# Mutating a minibinder against a Rhodobacterales dihydroxy-acid dehydratase

The binder covers a stretch of β-sheet on this dihydroxy-acid dehydratase, along with a neighbouring helix and several loops. The surface mixes hydrophobic side chains with small polar ones, exposed backbone and a few charges.

Target sequence: MRIWLAPILALCLSGCLQLGGGTSPVPVLREAELAGGNVVLRPPSGYCVDAGSVVNRAQGGFALIGSCASLSGDTSGVFVEPAIITISASPIGEGGVSTDSRDFQQALGRGRILRAINREGLALLQVEGGSTVPPKADPRHWRGLMTVGDTVLGLALYGAPDSAMVSDRGMRFMLDLVDAIRRDSPAR

Starting binder, 64 residues: MKEVLLTLVLTQKQFDKLMKSGLVDNYIKVNIPRLGVPFVSTAVSPKKAKEISEFVDDLKEKEK

All structures here are computed, and each effect reflects a modelled assessment of the interface, unconfirmed by experiment. Each mutant is built on and compared with the baseline, the best design so far. Mutations always refer to the binder.

## Mutant 1: V4N

What happens when a valine in the first strand becomes asparagine?

Result: V4N is predicted to be strongly deleterious. V4 rests against target D103 and L145, whereas the mutant cannot be placed reliably on the target. A polar amide probably suits this partly hydrophobic site poorly.

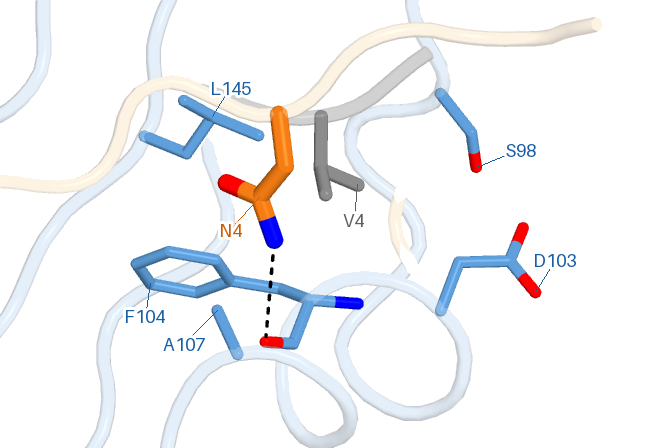
V4N near target D103, F104 and L145, with the old side chain gray, the new one orange and target residues blue. The close-ups each come from a single predicted structure, whose polar contacts are dashed; a bond that most other predictions lack is treated as absent in the text.

## Mutant 2: K2Y

How does tyrosine compare with lysine in the N-terminal loop?

Result: The prediction is strongly deleterious. K2 lies along target G96, V97 and S98. Tyrosine leaves G96 and hydrogen-bonds to target D103, while binder E3 loses its backbone hydrogen bond to S98. The ring may pull this segment out of alignment.

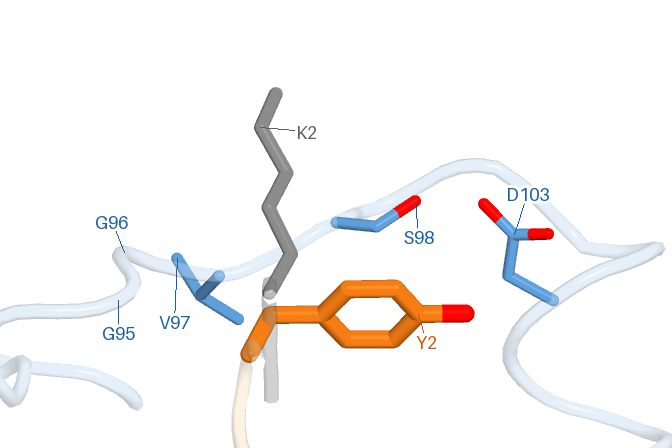
K2Y beside target G96, V97, S98 and D103.

## Mutant 3: K50V

Can valine stand in for a lysine in the second helix?

Result: K50V is predicted to be deleterious. K50 lies against target Q106 and shares a backbone hydrogen bond with it. Valine touches target A107 instead, and binder T7 loses its bond to target R143. The short, branched side chain may seat the helix differently.

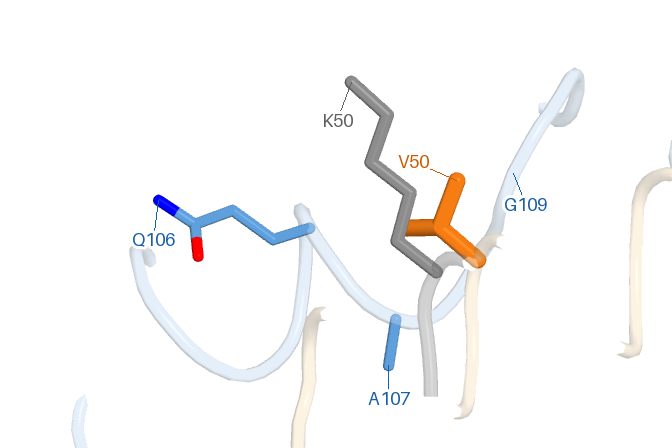
K50V with target Q106, A107 and G109.

## Mutant 4: S41H

What does histidine do in place of a third-strand serine?

Result: A deleterious effect is predicted. The serine's hydrogen bond to target S88 gives way to simple contact, and binder V4 and F39 part from target L145 and S88, respectively. The ring may be too bulky here.

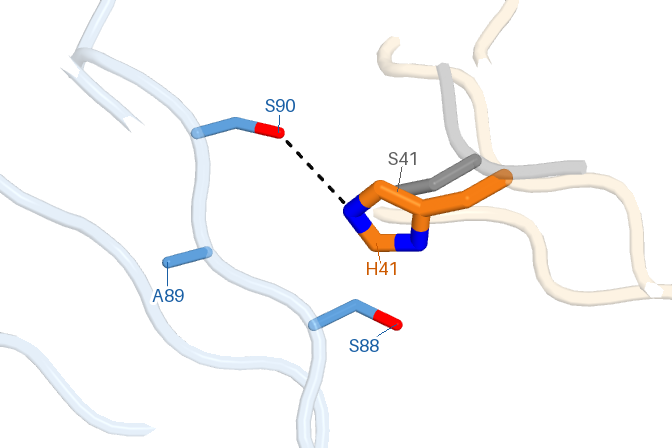
S41H next to target S88, A89 and S90.

## Mutant 5: P46G and D57N

What follows from placing glycine and asparagine in the second helix?

Result: Together they are predicted to be deleterious. P46 sits against target D103 and Q106, while glycine only grazes target A107. N57 keeps the aspartate's hydrogen bond to the backbone of target S131 but loses the one to R110. Either loss could matter.

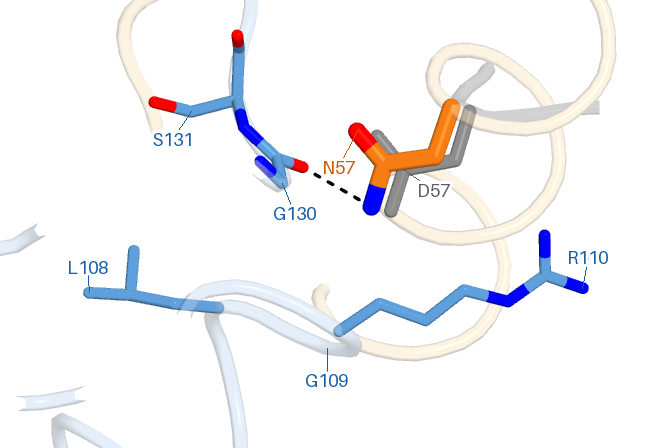
D57N among target R110, G130 and S131.

## Mutant 6: E3Y and E61K

How does the binder fare without these glutamates, in the N-terminal loop and second helix?

Result: The pair is predicted to be deleterious. Y3 preserves the backbone hydrogen bonds to target G96 and S98, but K61 gives up the salt bridge with target R110. Charge reversal near an arginine is the likelier cause, though it is not tested alone.

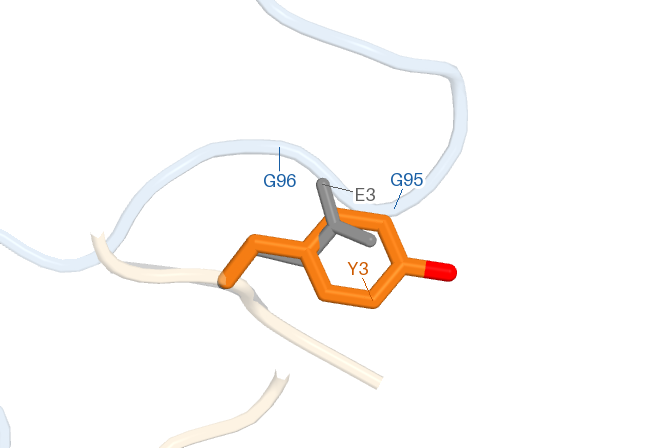
E3Y beside target G95 and G96.

## Mutant 7: T7L and S53F

Can hydrophobic residues replace hydroxyl-bearing ones in the first strand and second helix?

Result: This mutant is predicted to be strongly deleterious. In the baseline, T7 hydrogen-bonds to target R143, and binder S53 to the backbone of target Q106 and G109. The mutant has no dependable modelled placement. Lost hydroxyls or added bulk at either site could be responsible.

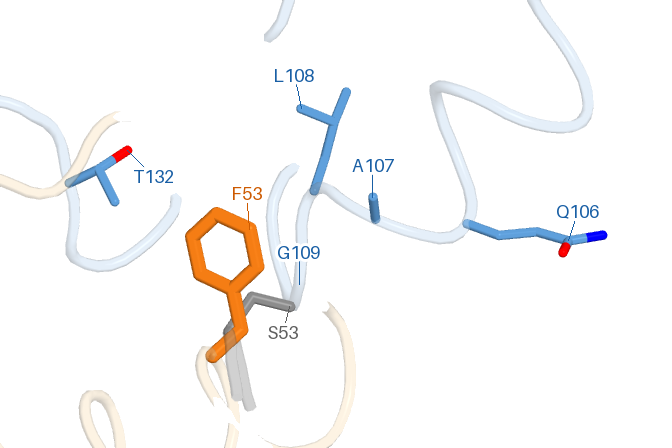
S53F near target Q106, A107, L108 and G109.

## Mutant 8: L6R and L35M

What if a first-strand leucine becomes arginine and a loop leucine becomes methionine?

Result: The combination is predicted to be strongly deleterious. Position 6 moves from target A107 to L108 and brings a positive charge close to target R143, which loses its bond to binder T7. Position 35 trades target I84 for L64. Repulsion is plausible, but methionine may contribute.

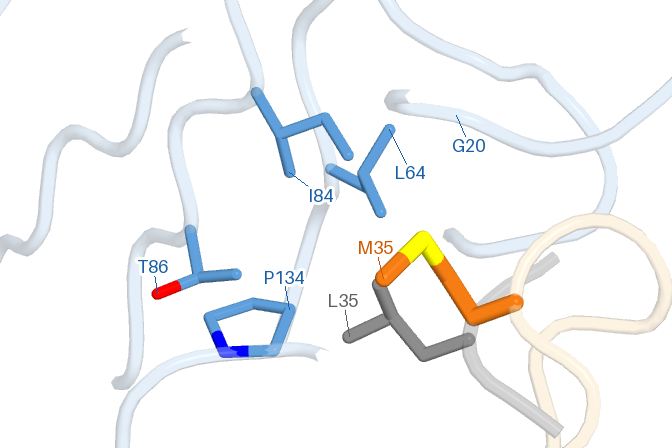
L35M with target L64, I84 and T86.

## Mutant 9: R34H and D57Y

What do histidine in a loop and tyrosine in the second helix bring?

Result: The pair is predicted to be beneficial. R34 touches target L71, whereas H34 meets target V26 and hydrogen-bonds to target D50. Y57 gives up the aspartate's hydrogen bonds to target backbone and lies against target R110 and G130. Aromatic rings can pair well with arginine, though either mutation could supply the gain. Both enter the baseline.

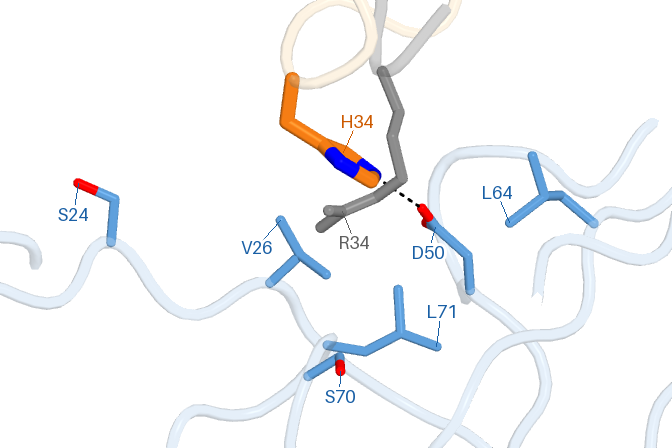
R34H among target V26, D50 and L71.

## Mutant 10: A49L

How does leucine compare with alanine in the second helix?

Result: A49L is predicted to be strongly deleterious. A49 fits against target A107, and with leucine the binder's position becomes uncertain. The helices probably approach too closely for a larger side chain.

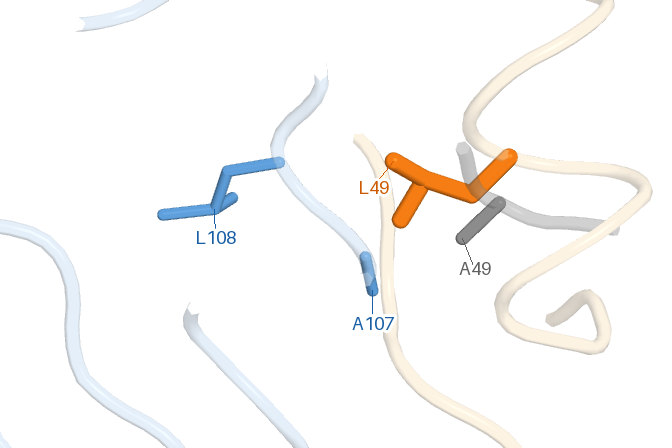
A49L facing target A107 and L108.

## Mutant 11: F39Y and K47E

What comes of adding a hydroxyl in the third strand and reversing a charge in the second helix?

Result: The predicted effect is strongly deleterious. F39 contacts target F62, L64 and T86. Tyrosine leaves L64 and hydrogen-bonds to target S88, while binder T7 loses its backbone bond to target R143. Position 47 loses only a glancing contact with target Q106. The hydroxyl may shift the ring unfavorably, although its effect is not isolated.

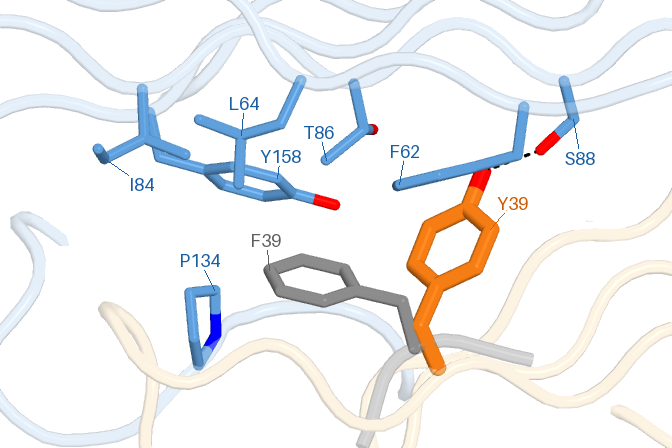
F39Y surrounded by target F62, L64, T86 and S88.

## Mutant 12: M1L and K50R

What is the effect of conservative swaps at the N-terminus and in the second helix?

Result: These are predicted to be strongly deleterious. Leucine, like methionine, only brushes the target loop at G95, and arginine keeps the contact with target Q106. Binder L35 parts from target I84, but the contacts do not explain so large an effect.

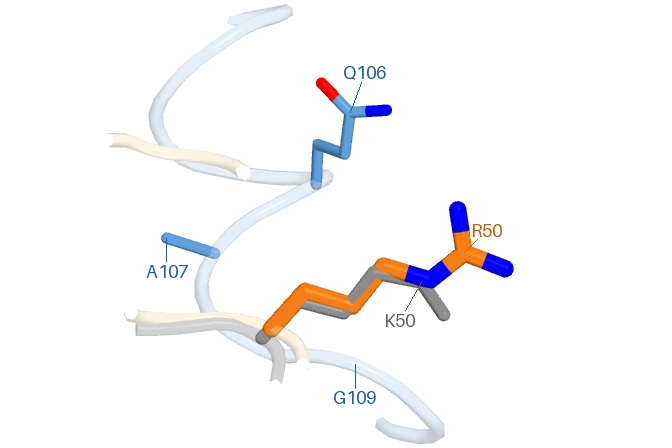
K50R near target Q106, A107 and G109.

## Mutant 13: V9L and S53M

How do longer side chains fare in the first strand and second helix?

Result: The mutations are jointly predicted to be deleterious. V9 touches target T132, V133 and P134, but leucine retains only P134. M53 replaces the serine's hydrogen bond to the backbone of target A107 with a contact to L108. Both sites may prefer compact residues; a new salt bridge from binder E54 to target R110 does not compensate.

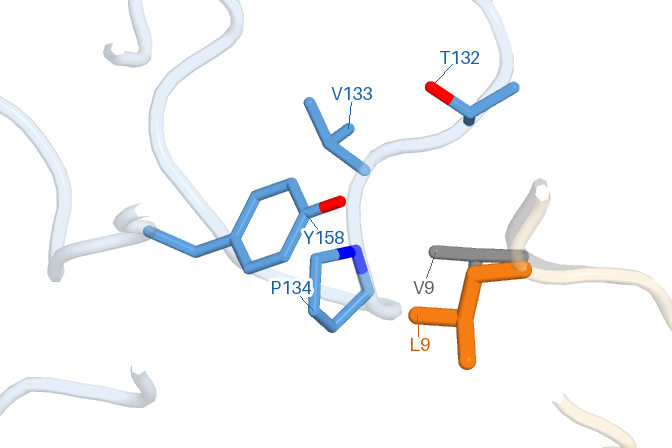
V9L beside target T132, V133 and P134.

## Mutant 14: I28Q and H34Y

What happens with glutamine in the second strand and tyrosine at loop position 34?

Result: A beneficial effect is predicted. Q28 keeps the isoleucine's contact with target G61 and adds hydrogen bonds to that residue's backbone and to target R57. Y34 leaves target V26 and D50 for hydrophobic L64, L71 and I84. Either change could help, even though binder S41 loses its bond to target S88. Both join the baseline.

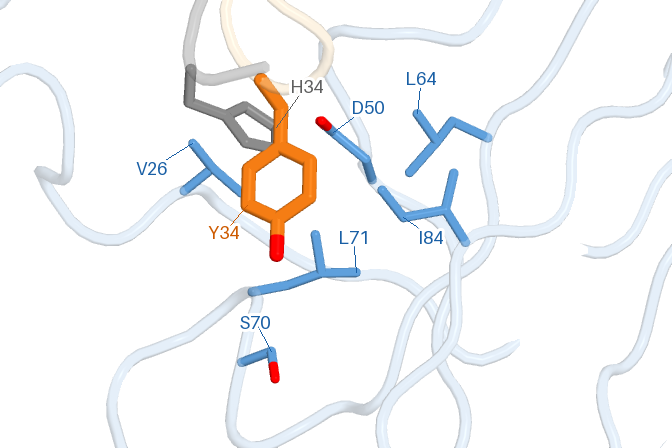
H34Y among target D50, L64, L71 and I84.

## Mutant 15: P38N

Does it matter if a third-strand proline becomes asparagine?

Result: P38N is predicted to be beneficial and is carried forward. Neither residue makes lasting contact with the target. Elsewhere, binder V4 gains target F104 and binder V9 gains target T132 and V133, while binder Y34 leaves target L64 and L71. Removing proline restores a backbone NH and may let the sheet settle, an indirect effect.

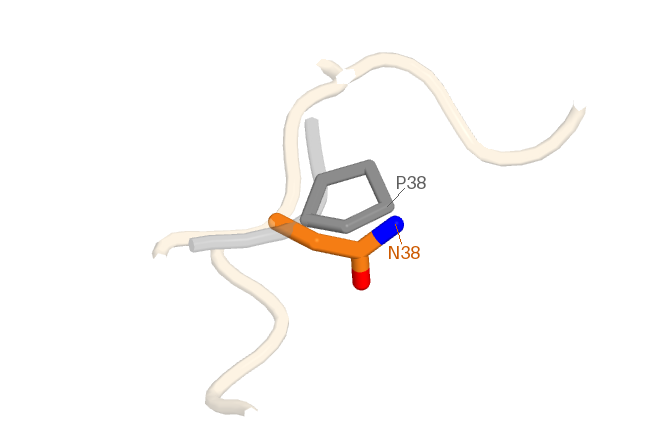
P38N, with no target residue close enough to be drawn.

## Mutant 16: A43N and Y57I

What about asparagine in the third strand with isoleucine in the second helix?

Result: This pair is predicted to be deleterious. A43 only skims target S90, while asparagine hydrogen-bonds to it and to the backbone of target P91. I57 keeps the tyrosine's contacts with target R110 and G130, but binder V4 loses target F104. Losing the ring or displacing the strands might outweigh the new bonds.

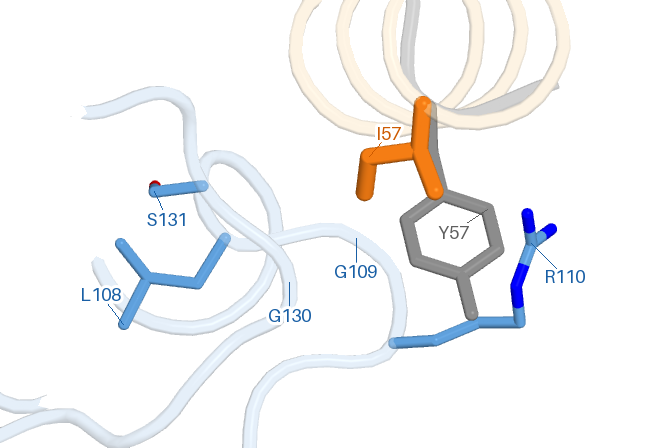
Y57I next to target R110, G130 and S131.

## The final design

Mutant 15 is the best overall. It carries I28Q, R34Y, P38N and D57Y, together predicted to be strongly beneficial relative to the start, and its interface is modelled with confidence. In this complex, binder Y34 hydrogen-bonds to target D50.

Final binder: MKEVLLTLVLTQKQFDKLMKSGLVDNYQKVNIPYLGVNFVSTAVSPKKAKEISEFVYDLKEKEK

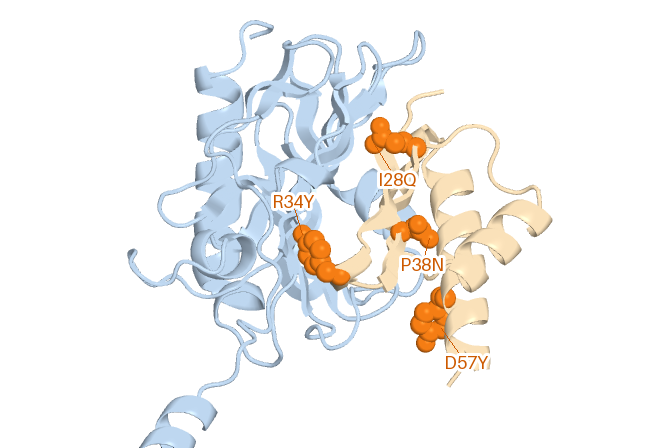
The final complex, with the target pale blue, the binder pale orange and side chains that differ from the start as orange spheres.

## What this target wants

The predictions favor hydrophobic binder residues over the target's sheet and adjoining surface: V4 against F104 and L145, L5 against V152 and L153, V9 near P134, and V30 and F39 against F62. Backbone hydrogen bonds from binder E3 to target G96 and S98, and from binder T7 to target R143, hold the N-terminal segment.

Along the target's helix, they favor small A49 and S53 at target A107, with binder P46 and K50 at target Q106. Around target R110, the best design offers Y57 and acidic D58. It also has an amide at 28, tyrosine at 34 and asparagine instead of proline at 38, though only the last is tested alone.

The predictions disfavor asparagine at 4, tyrosine at 2, histidine at 41, leucine at 49 and valine at 50. Paired mutations also caution against bulk at 53, a hydroxyl on F39 and positive charge near target R110 or R143. Several deleterious mutants gain hydrogen bonds, so a new bond is best judged alongside what shifts elsewhere.